The surface the binder covered was a helix rich in methionine and leucine, dotted with charged residues, with a short strand and loop alongside. It belonged to a DUF1652 domain-containing protein from Pseudomonas. Nothing here was measured in a laboratory: structures and binding effects alike were computed predictions.

The target's sequence: MYSKPDIQRILETAFLPSKCECVVSGNDSFSVKLINPASGDIELYVAAISWSELSTSRSIAKLVLSLKEQRDLMGKMELSMKRLG

The starting design, a 77-residue minibinder: SSESEEEKKKRIIRKLEEITDEPSEPNEEFKKRAIAAIESGDKEALKELAKILKKGKFSRRINLKLKKVFVEALENL

The two are predicted to dock like this:
């Protein structure tokens, strides 16, 4: 039911105001890069996501939730790493 | 809130050890390295592990629960 462009649009919308760049990385996979629109900093980069994992609305929703969690976690990690210097 | 540094290390290491779902070589290797770095206070090892989490393909292979506890360790050192 979901085409690759449909999945891309869903992901791009889910992360606004962050820019979501979806890039095909071979025949069967893609990467997601979330970018802070004000600073241009990369908030999250996840590679090797299989299109076949996203066959249902439930699987797409699970990916979105996971990516939001991972973005928050990467922010905490970056802040802690700056403190450690 | 008066938890000692040693008590924090032990609590966090225990959390890492309790994560046994989705066993795989990348997860077990990351877990072992994280426990060792936390126990020894090795900041360079912690930084190396953080770099792995920033690499999109390798990060995808690491269990999210492990990532969460590892970042908790970084926040609490």
């Amino acid at each position: 039911m979901y085409s690759k462009p449909d999945i891309q649009r869903i992901l791009e919308t889910a992360f606004l105001p962050s820019k979501c760049e979806c890039v095909v990385s071979g025949n069967d996979s893609f990467s997601v890069k979330l970018i802070n629109p004000a600073s241009g900093d990369i908030e999250l980069y996840v590679a090797a996501i299989s299109w076949s994992e996203l066959s249902t609305s439930r699987s797409i929703a699970k990916l979105v939730l996971s990516l939001k969690e991972q973005r928050d976690l990467m922010g905490k990690m970056e802040l802690s790493m700056k403190r450690l210097g | 809130s008066s938890e000692s540094e040693e008590e924090k290390k032990k609590r966090i290491i225990r959390k890492l050890e309790e994560i046994t779902d989705e066993p795989s070589e990348p997860n077990e290797e990351f877990k072992k390295r994280a426990i060792a770095a936390i126990e020894s206070g090795d900041k360079e090892a912690l930084k190396e592990l953080a770099k792995i989490l920033k690499k999109g393909k390798f990060s995808r292979r690491i269990n999210l629960k492990l990532k969460k506890v590892f970042v908790e360790a970084l926040e609490n050192l």

The binder faced this surface with its third and fourth helices and the loop between them. Every substitution was in the binder, and each candidate was built on, and compared with, the best design so far.

We begin with K67I, in the fourth helix, where the lysine made a hydrogen bond to target Q70. My guess, from the prediction, is that it weakened binding, and it was dropped. The isoleucine lay against target Q70, L73 and M74, but that nonpolar contact apparently did not repay the lost hydrogen bond in this setting.

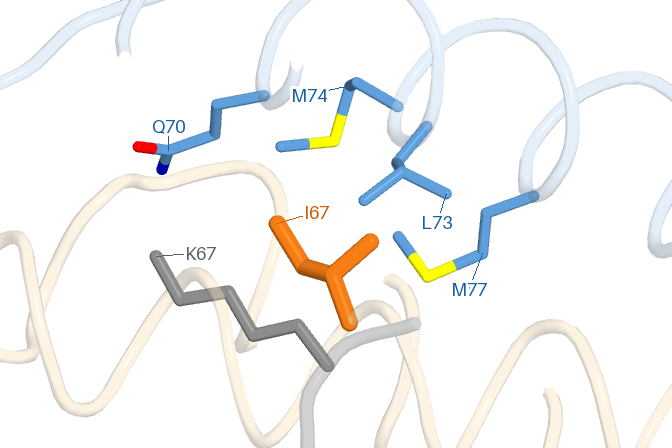
K67I, with the old side chain in gray, the new one in orange, and target Q70, L73, M74 and M77 in blue. Throughout, dashed lines are the polar contacts of just the one model drawn; the text goes by what most predictions agree on, which may be fewer bonds.

The next candidate combined K68Y, L74I and E75A. Binder K68 had paired with target E69 and touched L73, while binder L74 and E75 rested on target M81 and K76, respectively. The three left the design a weaker predicted binder. The isoleucine added target S80, but the E69 salt bridge and the K76 contact disappeared, and either loss may have mattered.

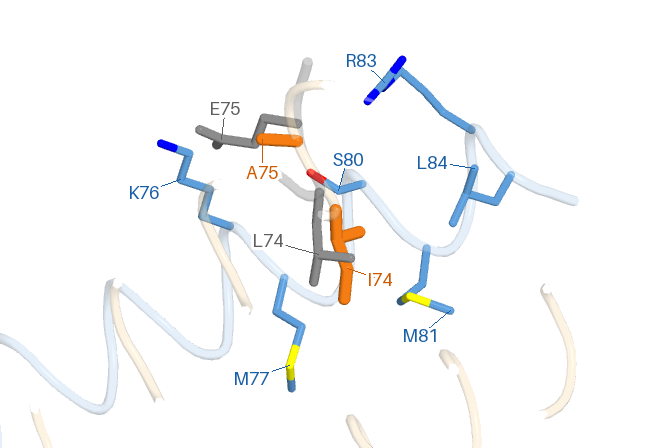
L74I and E75A near target K76, S80, M81 and R83.

K57G removed a loop lysine that only grazed target A47. The way I read the prediction, it was a non-event for binding, and the starting design stayed. Glycine grazed the same residue, suggesting that the side chain had contributed little.

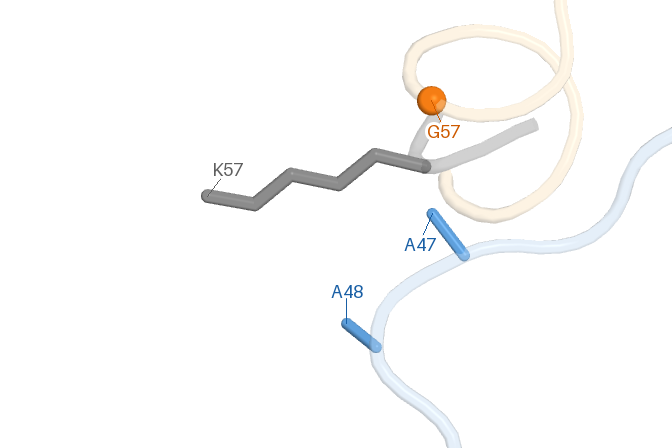
K57G beside target A47 and A48.

Then came L53I, K57L and L74Y, at positions that had touched target M77, A47 (faintly) and M81, respectively. Consider the outcome: predicted binding worsened greatly. Each new side chain made more contact, with the tyrosine spanning target S80, M81 and L84, yet binder K47 lost its hold on target M81 and G85. The bulky ring may have displaced it, though no substitution was isolated.

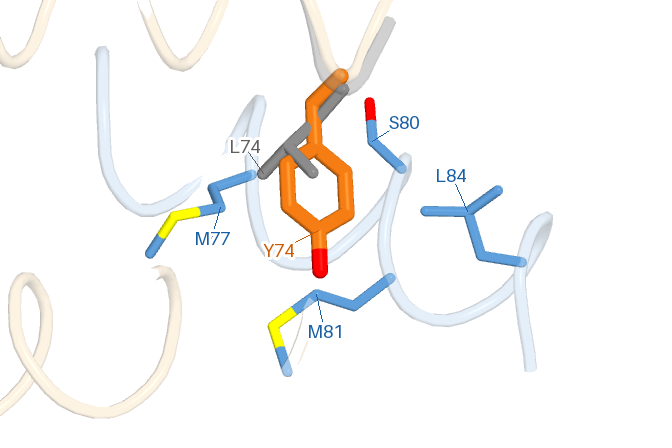
L74Y among target M77, S80, M81 and L84.

A50E, L53G and K57N replaced an alanine nestled against target M77 and M81, a leucine on M77, and the lysine skimming A47. Predicted binding was far worse than that of the best design so far. No reliable bound arrangement emerged. Putting a charge against methionines and a flexible glycine into a helix were both plausible causes.

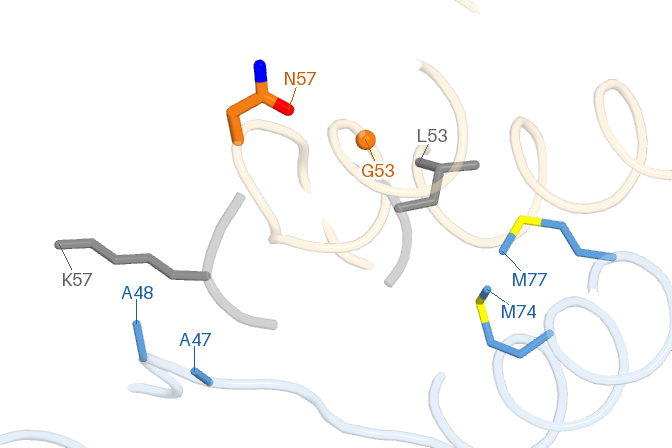
K57N and L53G, with the variant laid onto the earlier design's pose, near target A47, A48, M74 and M77.

Another candidate brought together K57G, N63M and K67I. Binder K57 grazed target A47, binder N63 had no lasting contact, and binder K67 hydrogen-bonded to target Q70. The variant's predicted affinity increased, and it became the best design so far. The methionine reached target V46 and Q70, the isoleucine covered Q70, L73 and M74, and binder F58 and R60 formed backbone hydrogen bonds with target A47. Since neither K57G nor K67I had helped alone, I suspect the methionine, perhaps in cooperation with them.

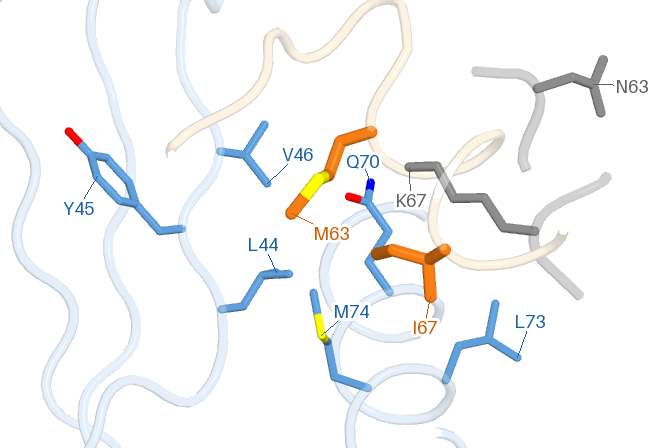
K67I and N63M among target L44, Y45, V46, Q70, L73 and M74.

On that new base came K47Y, L64Y and V71F. Binder K47 touched target M81 and L84 and hydrogen-bonded to the G85 backbone; binder L64 lay on target E69 and Q70, and binder V71 on target L73, K76 and M77. My reading is that predicted binding was about unchanged, so none was kept. Binder Y64 gained a hydrogen bond to target E69 while binder K68 lost its salt bridge there, so gains and losses may have cancelled.

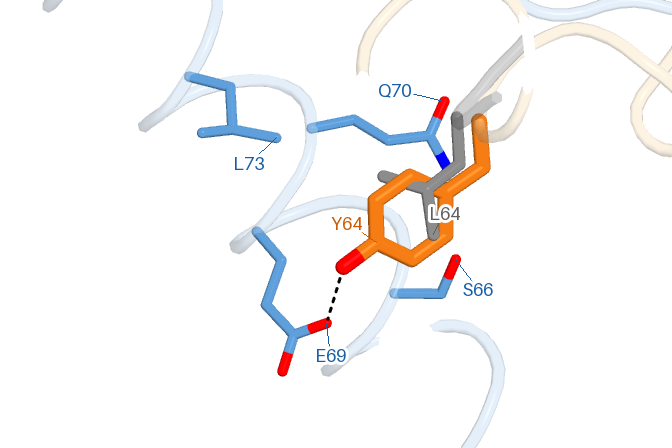
L64Y near target S66, E69, Q70 and L73.

V71I alone enlarged the valine resting on target L73, K76 and M77. It left the design about as good a predicted binder, and the valine stayed. Isoleucine met the same three residues, so there seemed to be room for an extra carbon but no reward.

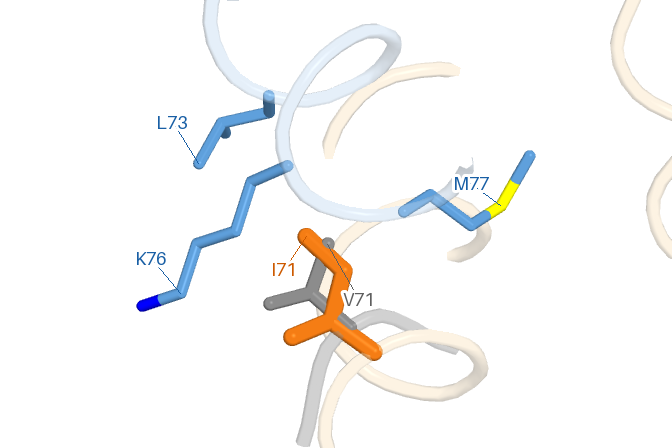
V71I against target L73, K76 and M77.

G57M put a side chain back on the loop glycine, which brushed target Y45 and A47. As I see it, this was a large predicted loss for binding. The methionine found no stable partner, and binder F58 and R60 lost their backbone bonds to target A47. Lysine had been acceptable here in the starting design, so the loop perhaps came to need glycine only once it lay close along the target.

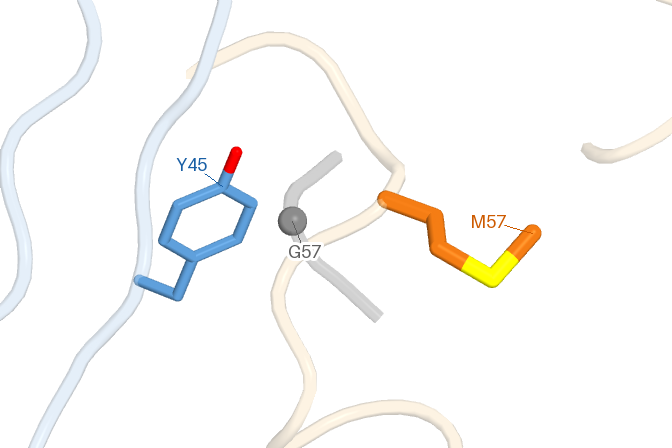
G57M beside target Y45.

G56S, F70Y and E75Q came as a set. Binder G56 and F70 only skimmed target Y45 and M77, respectively, and binder E75 formed a salt bridge with target K76. Consider their joint effect, which was to worsen predicted binding. The tyrosine settled on target M77, but neutral glutamine could not keep the salt bridge, and the one between binder R60 and target E53 also went. Those lost charge pairs were a plausible cost.

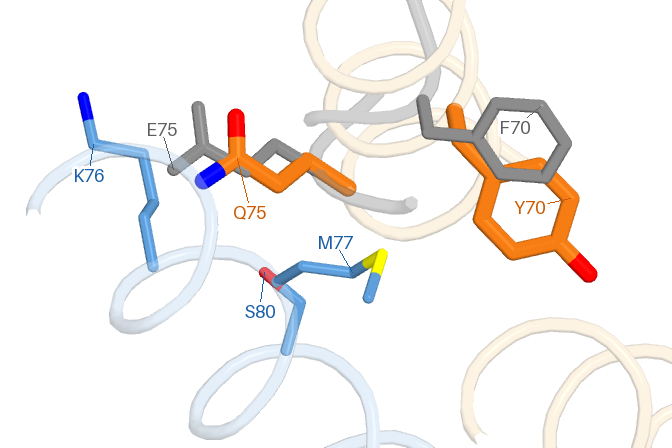
E75Q and F70Y near target K76, M77 and S80.

K47I, in the third helix, replaced the lysine that touched target M81 and L84 and bonded to the G85 backbone. Predicted binding was better than that of the best design so far, and the substitution was carried forward. Isoleucine kept only target L84, while binder K51 picked up target M81 and binder G57 gained a backbone hydrogen bond to target Y45. A compact nonpolar group probably suited the leucine and may have let the binder sit more snugly.

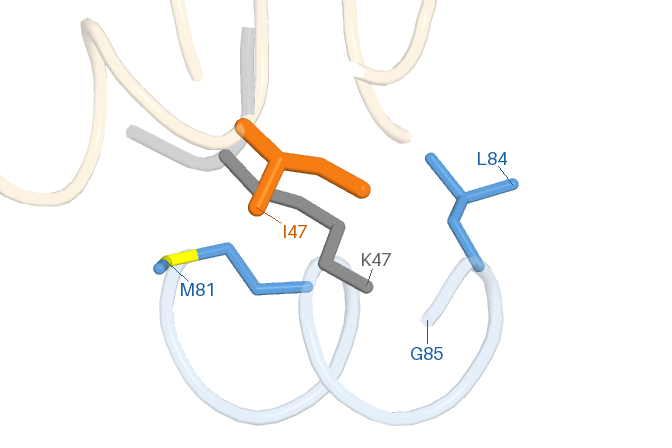
K47I near target M81, L84 and G85.

M63L exchanged the methionine lying on target V46 and Q70 for leucine. The variant's computed affinity decreased sharply. Leucine made only glancing contacts, and the backbone bonds from binder G57 to target Y45 and binder R60 to target A47 vanished. A shorter, branched chain presumably could not reach in as methionine did.

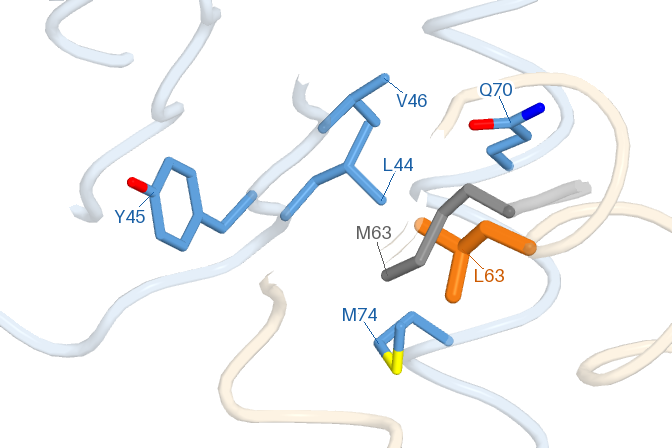
M63L among target L44, Y45, V46, Q70 and M74.

Next were G56F, S59Y and L64K. Binder G56 brushed target Y45, binder S59 brushed target V46, A47 and A48, and binder L64 rested on target E69 and Q70. My guess, going by the model, is that they weakened binding. The tyrosine met target A48 and the new lysine paired with target E69, but binder K68 lost that same partner and the backbone bond to target Y45 broke. The new salt bridge seemed merely to replace an old one.

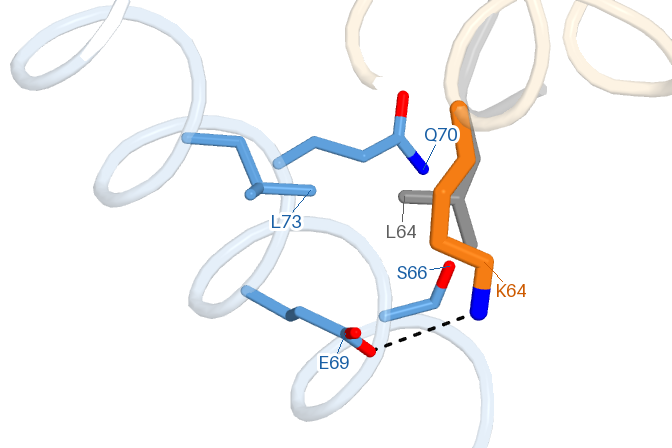
L64K near target S66, E69, Q70 and L73.

L53M, G56A and L74I altered a leucine lightly touching target M74 and M77, the glycine near target Y45, and a leucine on target S80 and L84. They left the design a much weaker predicted binder. The methionine met target M74 and the isoleucine moved to M77, while binder I47 and A50 lost target L84 and M81, respectively. That end of the interface may have loosened, though the blame could not be divided.

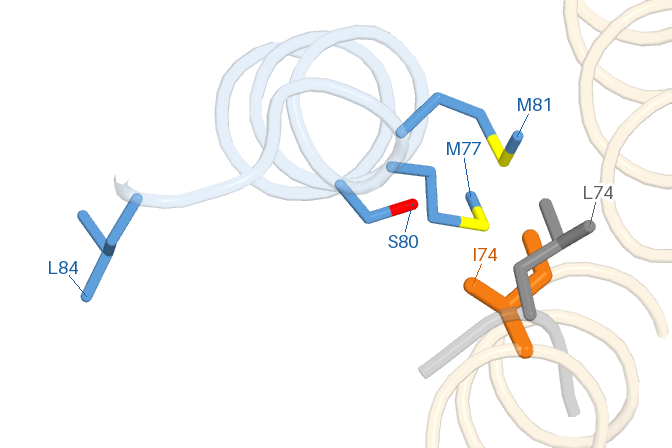
L74I near target M77, S80, M81 and L84.

L53Y changed only the leucine that skimmed target M74 and M77. The way I see it, the prediction was a heavy loss for binding. Tyrosine pressed on both methionines, but the backbone bonds from binder G57 and F58 to target Y45 and A47 were lost. More local contact apparently came at the expense of the loop's fit.

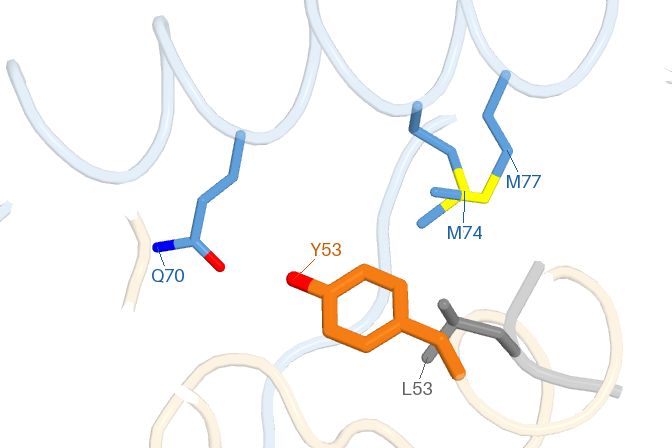
L53Y against target Q70, M74 and M77.

S59M replaced the loop serine that lightly touched target V46, A47 and A48. Consider this one, which tended to worsen binding in the model. Methionine leaned on target A48 and no interface contact was clearly lost, so the contacts did not explain the result.

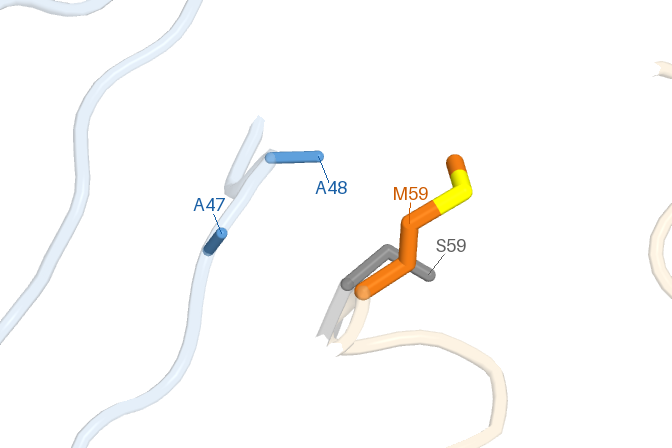
S59M beside target A47 and A48.

V71A trimmed the valine, which by now sat on target L73 and M77. Computed binding was worse than that of the best design so far. Alanine scarcely reached M77 and lost L73. With isoleucine tolerated earlier, the position seemed to need at least a valine's worth of nonpolar bulk.

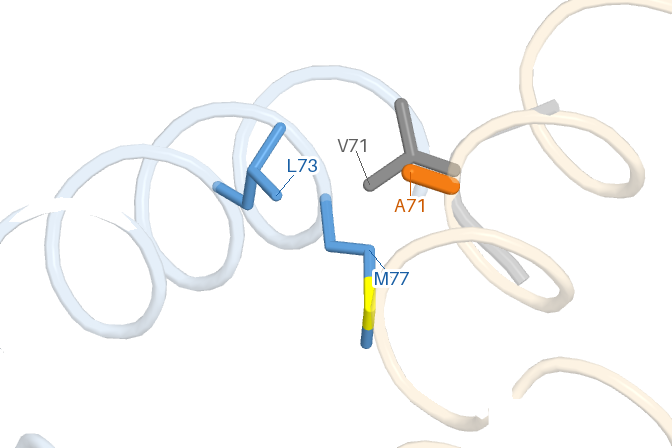
V71A near target L73 and M77.

M63I returned to the methionine spanning target V46 and Q70. The variant's predicted affinity fell steeply. Isoleucine only brushed target V46, Q70 and M74, and the backbone bond to target Y45 went. As with leucine, being hydrophobic was not enough; length and flexibility probably mattered.

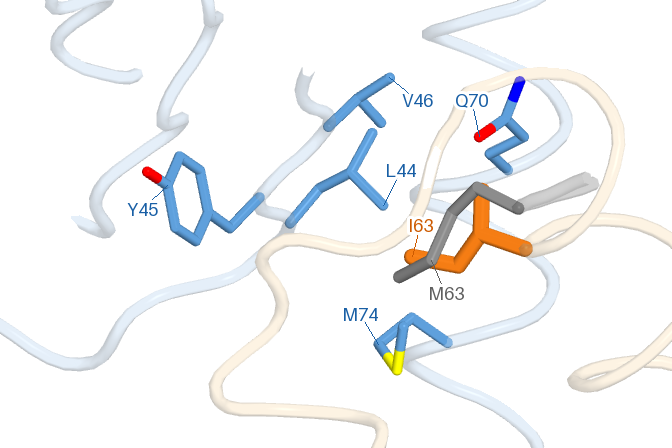
M63I among target L44, Y45, V46, Q70 and M74.

K54Y, R61A and V71I were tried together. Binder K54 paired with target E78, touched M74 and hydrogen-bonded to the I42 backbone; binder R61 had no regular partner, and binder V71 lay on target L73 and M77. My reading is that they greatly weakened predicted binding. Tyrosine lay across target M74, M77 and E78 and bonded to the M74 backbone, but gave up the salt bridge and the I42 bond. V71I had been harmless earlier, so I suspect the lost lysine, though R61A could have contributed.

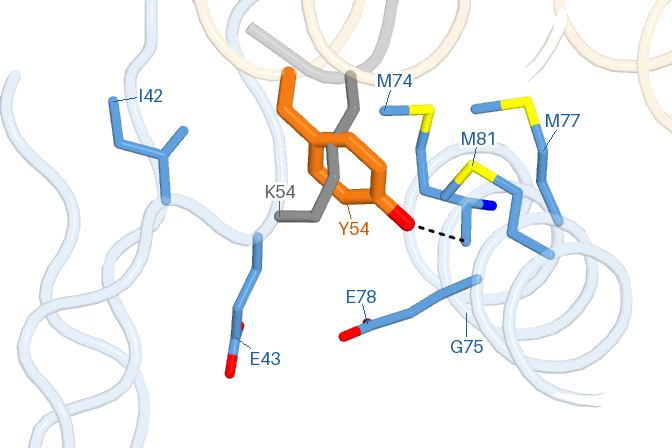
K54Y among target I42, M74, M77, E78 and M81.

The best design overall therefore carried K47I, K57G, N63M and K67I. It was predicted to bind far better than the start, with a confidently modelled interface.

Its sequence: SSESEEEKKKRIIRKLEEITDEPSEPNEEFKKRAIAAIESGDKEALIELAKILKKGGFSRRIMLKLIKVFVEALENL

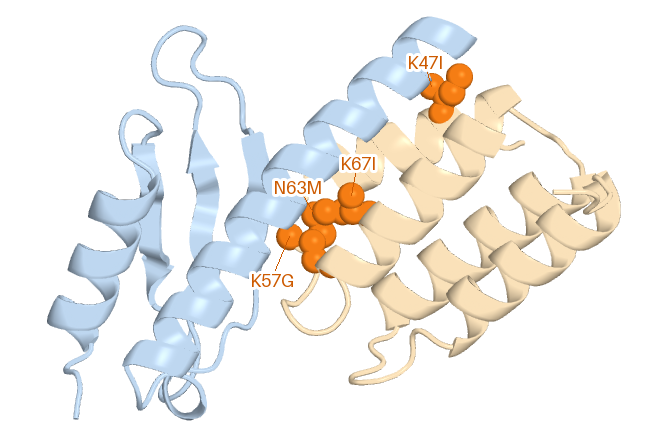
The final complex, with the target in pale blue, the binder in pale orange and the side chains that differ from the start as orange spheres.

So what did this target want? Along its helix, from L73 to L84, the predictions favored modest nonpolar side chains: binder I47, A50, V71 and L74, with I67 in the company of M63 and G57. At binder position 63 they favored long, unbranched methionine, reaching target V46 and Q70. They favored a close-lying loop, with glycine at binder 57 and backbone hydrogen bonds to target Y45 and A47. Around these, the favored design kept salt bridges from binder K54, R60 and K68 to target E78, E53 and E69, respectively.

The predictions argued against leucine or isoleucine at binder 63, methionine at 57 or 59, and shrinking 71. Every candidate that changed binder L53 or L74 also fared worse, although only L53Y was tested alone. Above all, they disfavored extra bulk that gained a local contact while costing the loop its backbone bonds.